# Exploring a minibinder's interface with a glutathione peroxidase

Our target was a glutathione peroxidase from Saprospirales.

Target sequence: MDSSTSFYSFTLPLLTGGELPFRSLRGRKVLLVNVASECGFTPQYRQLQELHEHARDHLAIIGLPCNDFGSQEPGTPEEIRTFCDQRYQITFPLTAKVRITSDPIHPLYQWLTSMDQNGVRNYPVTWNFTKFLISGEGQWLDAFGPAVSPFADEILDQINANLPS

Starting minibinder: DDFYDEYPEDPEIRELIKYVMENEGFTEEEKEEFRRMVEEAFAGGKSFSEIRRALLEYQDRYMEQDSRHHARMRRVLRLR

Predicted structure:
């Protein structure tokens, strides 16, 4: 039996309850962002929501709350949901909290950060708002650090790449 | 850049400095103003909390007032 992991084999619980099977994302590029409510970069939620609204036919944005960096996501699932809804009116999916550097590391982040799993590159996550871009066929494309705006040319250009006109 | 190496190992402060200094959405004048602000804050012995607050206020001012990224986003994504 082949035990290899593809991007579409993941299913994550949502903050709102229920699950997000990643196979439902097939056909759209995916931008995965580890997020926090008490970070200096938390205002990027506004940029992410705006990107979501303008690109949702071609891009799925997934926010993954994580408390591993500076303890900047301490809230319960309900507190996180309320904050994101009231402060930033977020309508893209937010998962239940994940662990990225604290054990047990979530299998999705083992895949995202290790070339042995994603087939492309080692890319450790070192702070909140690190971004991973996945193709519409589930292939690891690129990663961007916290300081890279969701509107950066290098992100926008890759979202547009190879799109049918 | 040597500028980043002169400052403390607080990961958030370092990334906030990079956000401004490495972001093509800021003009060179804006980056110079920011650099002076950071240099003055550290030279004046401000705490990390005070510096963090100042960086956040600077970031917020420019994010609210800078529509250059919005216009470019719409053009690149061919959105209306």
């Amino acid at each position: 039996m082949d035990s290899s992991t593809s991007f579409y084999s993941f299913t994550l619980p949502l903050l709102t309850g229920g699950e997000l099977p990643f196979r439902s994302l097939r056909g759209r590029k995916v931008l995965l962002v580890n997020v926090a409510s008490e970070c200096g970069f938390t205002p990027q939620y506004r940029q992410l929501q705006e990107l979501h609204e303008h690109a949702r036919d071609h891009l799925a944005i997934i926010g993954l709350p994580c408390n591993d960096f500076g303890s900047q996501e301490p809230g319960t699932p309900e507190e996180i949901r309320t904050f994101c809804d009231q402060r930033y009116q977020i309508t893209f999916p937010l998962t239940a909290k994940v662990r990225i550097t604290s054990d047990p590391i979530h299998p999705l982040y083992q895949w995202l950060t290790s070339m042995d799993q994603n087939g492309v590159r080692n890319y450790p996550v070192t702070w909140n708002f690190t971004k991973f871009l996945i193709s519409g066929e589930g292939q690891w494309l690129d990663a961007f650090g916290p300081a890279v705006s969701p509107f950066a040319d290098e992100i926008l250009d890759q979202i547009n790449a190879n799109l049918p006109s | 850049d040597d500028f980043y190496d002169e400052y403390p190992e607080d990961p958030e402060i370092r990334e906030l400095i990079k956000y401004v200094m490495e972001n093509e959405g800021f003009t060179e004048e804006e980056k110079e103003e920011f650099r002076r602000m950071v240099e003055e804050a550290f030279a004046g012995g401000k705490s990390f909390s005070e510096i963090r607050r100042a960086l956040l206020e600077y970031q917020d001012r420019y994010m609210e007032q800078d529509s250059r990224h919005h216009a470019r986003m719409r053009r690149v994504l061919r959105l209306r």

All structures and binding outcomes here came from computation, not from measurement.

## 1. L16E+L77V

We began with the starting design as our template, the best design so far. The binder's L16, in helix 1, rested against target G40 and F41, while L77, in the tail, lay on target L156 and I159.

Predicted affinity fell with L16E+L77V, and we kept the template. The variant could not be placed reliably on the target. Putting a charge beside a phenyl ring may have been costly, as may shortening a hydrophobic side chain.

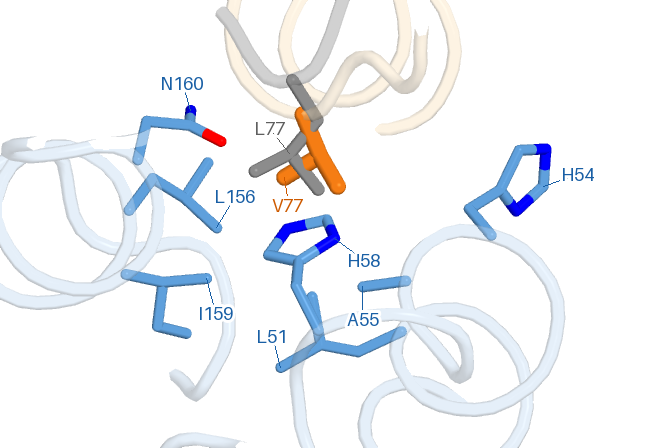
L77V near target H54, L156 and I159, with the old side chain gray, the new one orange and target residues blue. The close-ups each come from a single predicted structure, whose polar contacts are dashed; the description keeps to bonds found in a majority of the models.

## 2. Q59K+L77V+L79I

Next, L77V returned with two companions. In helix 3, the binder's Q59 hydrogen-bonded to the backbone of target G40, and in the tail L79 leaned on target H54.

This combination underperformed in silico and was set aside. Its binding position was uncertain. Lysine can donate hydrogen bonds but, unlike glutamine, cannot accept them, which might have mattered. L77V was common to both rounds, though never tested alone.

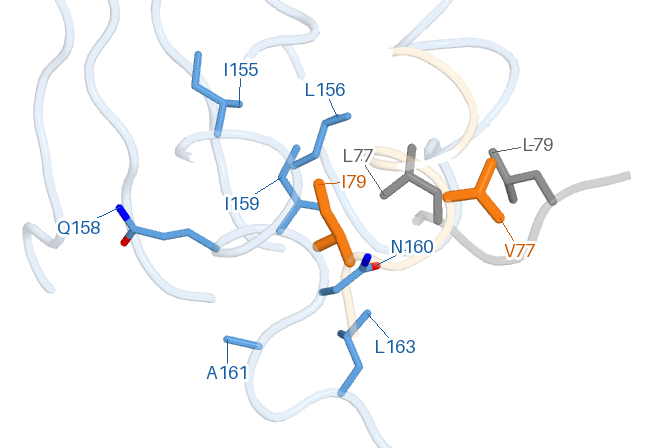
L79I and L77V, overlaid on the template's pose, near target L156, I159 and N160.

## 3. E12R+V76W

Consider the two ends of the interface. The binder's E12 hydrogen-bonded to target Q72 and the G40 backbone, and lay against W127. At the far end, binder V76 touched target L156, and its backbone bonded to N160.

The pair was predicted to bind worse, so the template stayed. No dependable complex emerged. Arginine's side chain could not have accepted hydrogen bonds as glutamate's did, and tryptophan may have been too bulky.

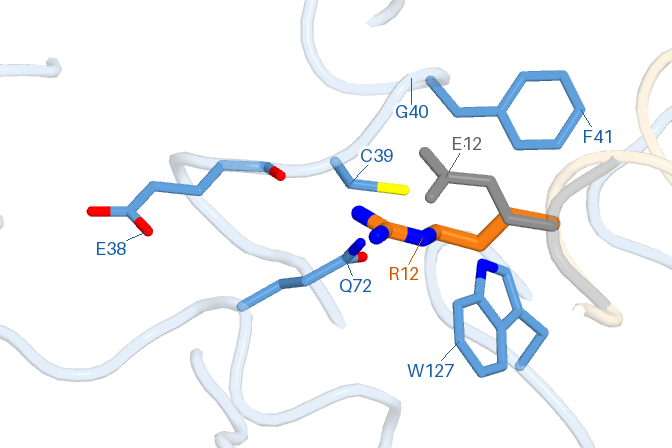
E12R, overlaid on the template's pose, near target G40, Q72 and W127.

## 4. R52E+H69F

Both mutations fell in the binder's helix 3, where R52 hydrogen-bonded to the backbone of target E38 and H69 sat against target F151.

They were expected to reduce affinity, and we dropped them. The model settled on no clear arrangement. A new negative charge near target E38 was a plausible cause, but we could not separate it from the ring swap.

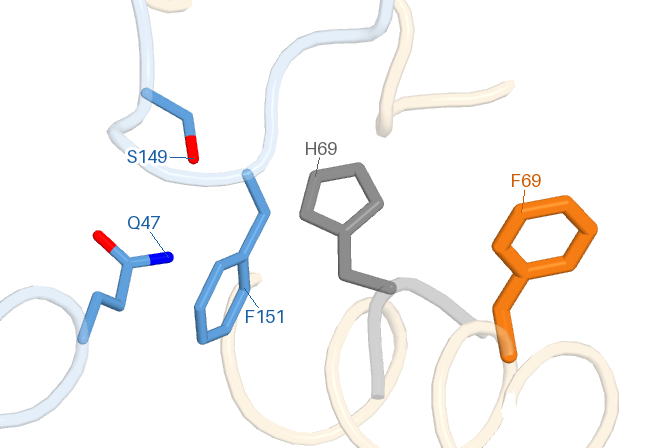
H69F, overlaid on the template's pose, near target Q47, S149 and F151.

## 5. R52K+H70A+V76M

Here we revisited binder R52 and V76, with their contacts to target E38 and to L156 and N160. We also changed H70, which hydrogen-bonded to target E50 and touched F151.

Predicted affinity was about level, and the template remained. K52 held no lasting contact, A70 only grazed its former partners, and M76 kept valine's contacts. So the original bonds at 52 and 70 looked dispensable, unless methionine compensated for them.

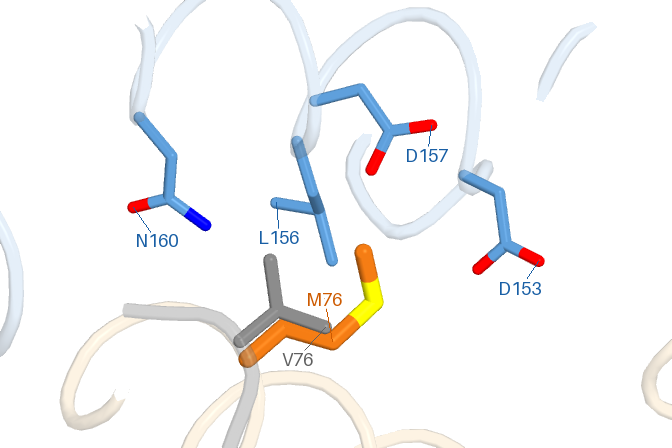
V76M beside target D153, L156, D157 and N160.

## 6. Y19F+V76R

The binder's Y19, in helix 1, lay across target F41 and A147. V76, as we saw, met target L156 and N160.

Predicted affinity rose, and Y19F+V76R became the template. F19 preserved the ring's contacts without the hydroxyl. R76 kept valine's partners and added salt bridges to target D153 and D157. Elsewhere, binder R78 gained a backbone bond to target N160, while E12 lost its bond to target Q72.

Why might this have helped? Arginine's long stem could cover the leucine while its charged tip reached the aspartates, although F19 may have contributed too.

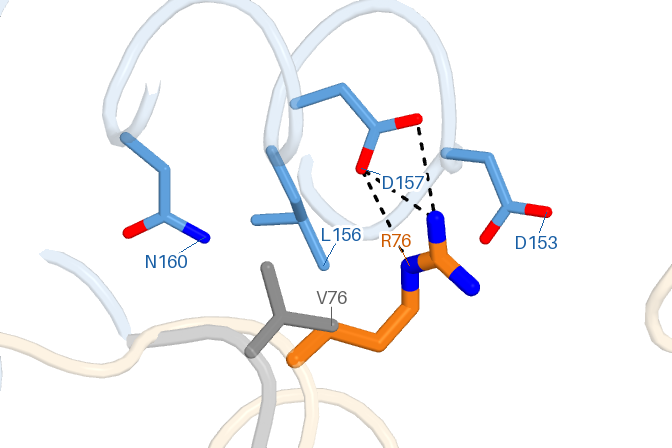
V76R beside target D153, L156, D157 and N160.

## 7. P11Q+R68K

In helix 1, the binder's P11 rested on target W127. R68, in helix 3, had no persistent partner on the target.

The double mutant outperformed the template in silico and replaced it. Q11 stayed on W127, K68 remained unengaged, and binder E12 recovered its hydrogen bond to target Q72. Removing proline's constraint perhaps let the neighboring glutamate settle, but neither mutation was tested separately.

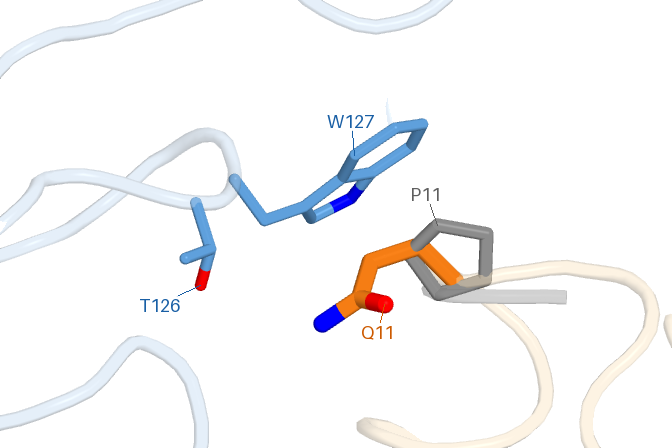
P11Q beside target T126 and W127.

## 8. L16M+E30D+R74L

By now the binder's L16 touched only target F41. E30, in helix 2, made no regular target contact, and R74, in helix 3, leaned on target H54.

Predicted affinity fell sharply, and all three were left behind. Yet M16 reached target G40 as well as F41, and L74 touched target L51, H54 and F151. D30 stayed unengaged. Meanwhile, binder M73 lost target L51 and binder L77 lost H54. L74 may have displaced its neighbors, though the contacts did not explain so large a drop.

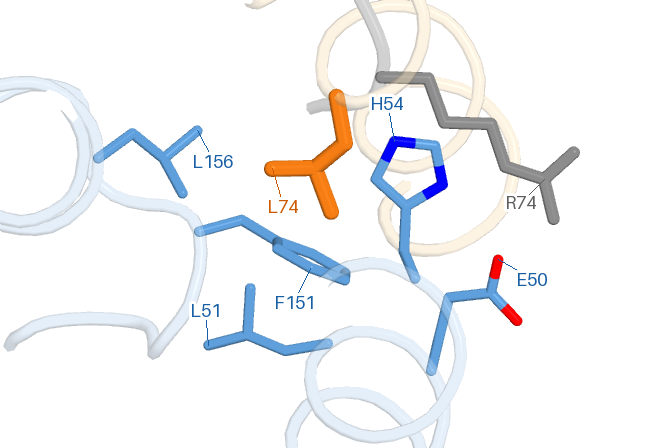
R74L among target E50, L51, H54 and F151.

## 9. F19N+F26L

The binder's F19 covered target F41 and A147, whereas F26, in a loop, had no sustained contact with the target.

This variant was predicted to bind much worse and was discarded. We obtained no trustworthy placement. Small, polar asparagine probably made a poor substitute for a ring on that nonpolar patch, and F26L might also have disturbed the binder's own fold.

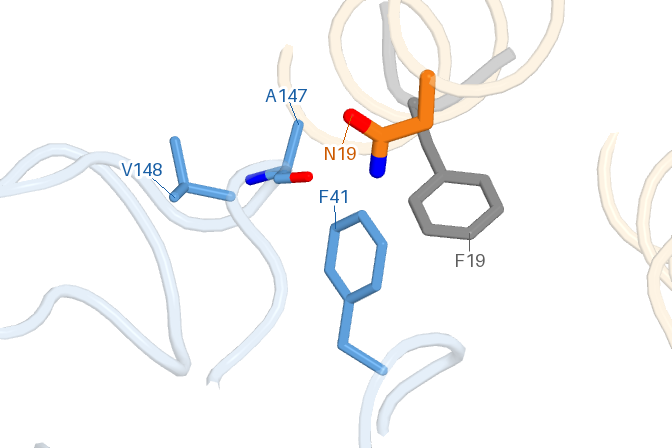
F19N, overlaid on the template's pose, near target F41, A147 and V148.

## 10. E12K+F19M

Now take two helix 1 positions together: binder E12, engaging target G40, Q72 and W127, and binder F19, on target F41 and A147.

The mutations were expected to reduce affinity greatly, leaving the template in place. The docking geometry was unresolved. Lysine, like arginine earlier, removed a hydrogen-bond acceptor, while methionine kept hydrophobicity but gave up the flat ring. Either could have been responsible.

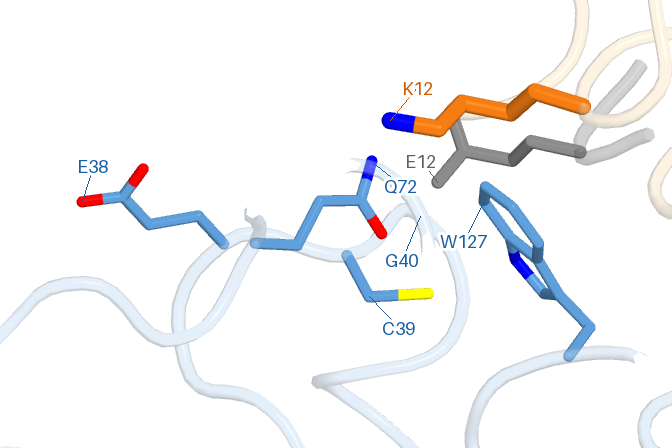
E12K, overlaid on the template's pose, near target G40, Q72 and W127.

## 11. R72Y+R76D

Both of these binder arginines formed salt bridges with target D153. R76 also paired with target D157 and contacted L156 and N160.

The variant underperformed by a wide margin in silico, so we kept the arginines. Y72 found no stable partner, D76 merely brushed N160, and binder H69 came away from target F151. Losing the salt bridges while placing an acid near two aspartates probably loosened this end of the helix.

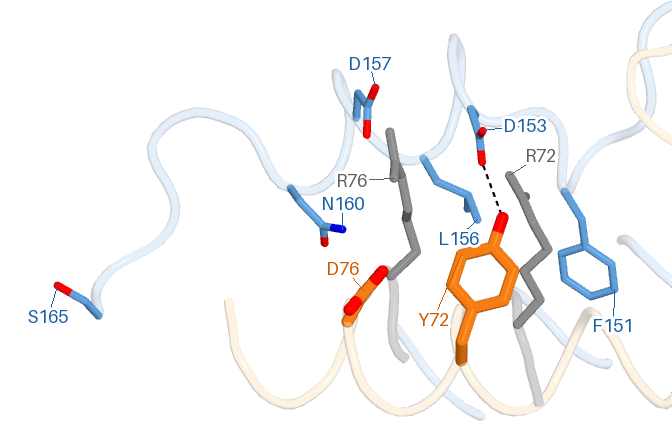
R76D and R72Y near target D153, L156, D157 and N160.

## 12. H69S

This round changed only the binder's H69, whose ring sat against target F151.

Predicted affinity dropped steeply, and histidine stayed. Serine scarcely reached F151, and a new contact between binder M73 and target E50 did not make up for it. The ring's packing therefore seemed important. Whether phenylalanine could serve remained open, since round 4 had also reversed a charge.

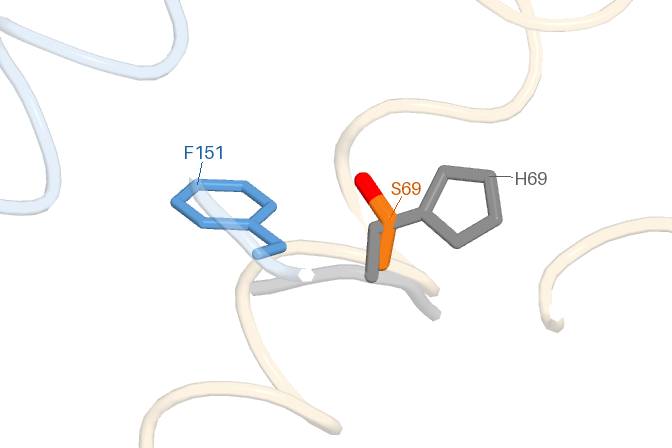
H69S beside target F151.

## 13. E12D

What about keeping the charge and shortening the side chain? The binder's E12 bonded to target G40 and Q72 and lay on W127.

E12D was predicted to bind far worse and was not retained. No convincing bound structure resulted. Negative charge alone was evidently insufficient: the site probably needed a hydrogen-bond acceptor with glutamate's reach, which also fitted the arginine and lysine rounds.

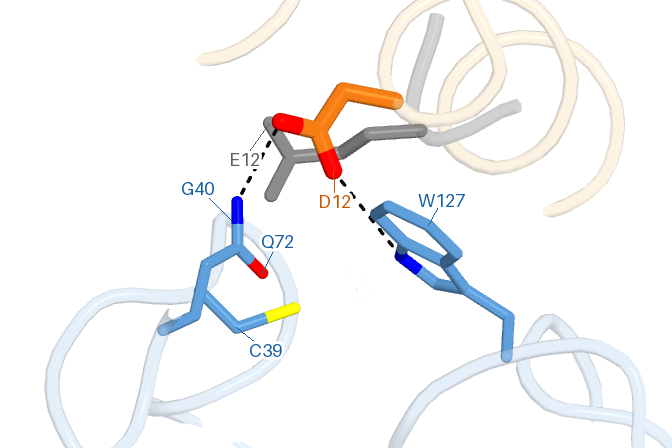
E12D, overlaid on the template's pose, near target G40, Q72 and W127.

## 14. E30D+E64R+H70T

Neither E30 nor E64 of the binder consistently touched the target. H70 now rested on target E50 and F151.

Together the mutations were expected to enhance affinity, and they entered the template. D30 and R64 remained unengaged, and T70 touched only E50. Binder D66, M73 and L79 gained contacts with target R46, E50 and H54, respectively. A smaller residue at 70 may have let the helix settle closer, but alanine's round had brought no gain, so the cause stayed uncertain.

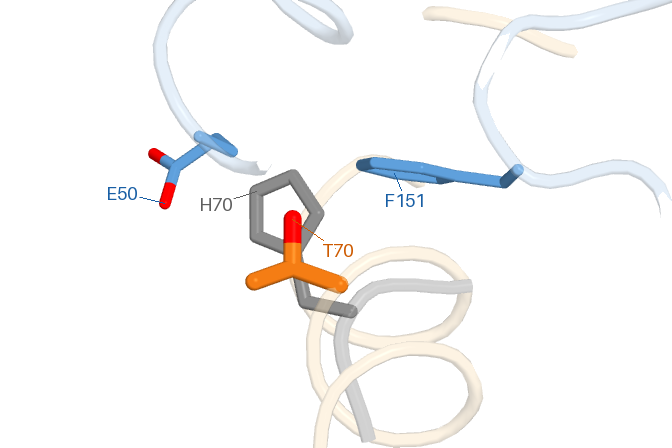
H70T beside target E50 and F151.

## 15. M63L

The binder's M63, in helix 3, lay against target P43 and Q47.

With leucine there, predicted affinity rose, and we adopted the mutation. L63 touched only P43, while distant binder Q11 gained packing and a hydrogen bond with target T126. The less flexible leucine may have fitted the proline more snugly and subtly repositioned the binder.

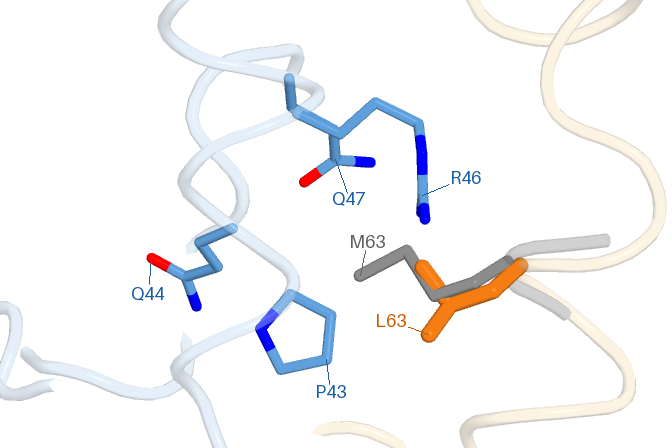
M63L among target P43, Q44, R46 and Q47.

## The resulting design and its lessons

The best design carried P11Q+Y19F+E30D+M63L+E64R+R68K+H70T+V76R. It was predicted to bind far better than the start, with a confidently modelled interface.

Final sequence: DDFYDEYPEDQEIRELIKFVMENEGFTEEDKEEFRRMVEEAFAGGKSFSEIRRALLEYQDRYLRQDSKHTARMRRRLRLR

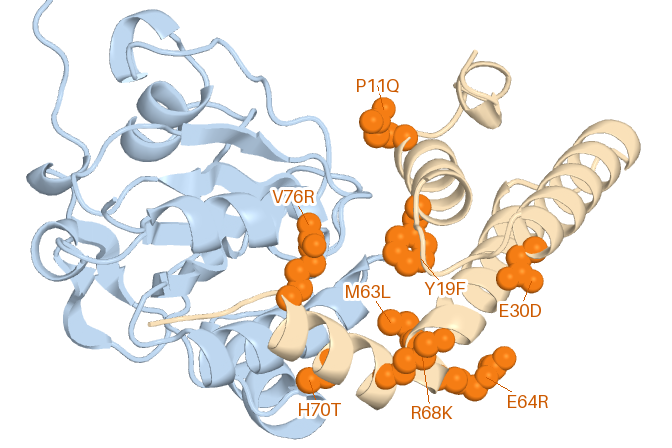
The whole final complex, with the target pale blue, the binder pale orange and side chains that differ from the start as orange spheres.

So what did this target want? On binder helix 1, the predictions favored glutamate at 12, reaching target G40 and Q72, with glutamine at 11 beside target T126 and W127. Target F41 appeared best served by leucine at 16 and an aromatic ring at 19.

On helix 3, they favored retaining Q59 at the target's G40 backbone, leucine at 63 against target P43, and histidine at 69 against F151. Position 70 tolerated smaller residues. M73, never varied, spanned the target patch of L51, H54, F151 and L156, with the tail leucines nearby. Arginines at 72 and 76 complemented the acidic pair of target D153 and D157.

Most directly, the predictions argued against shortening E12 or shrinking H69. From combined mutations, they also cautioned against a positive charge at 12, acids at 16, 52 or 76, leucine at 74, valine at 77, and giving up the ring at 19.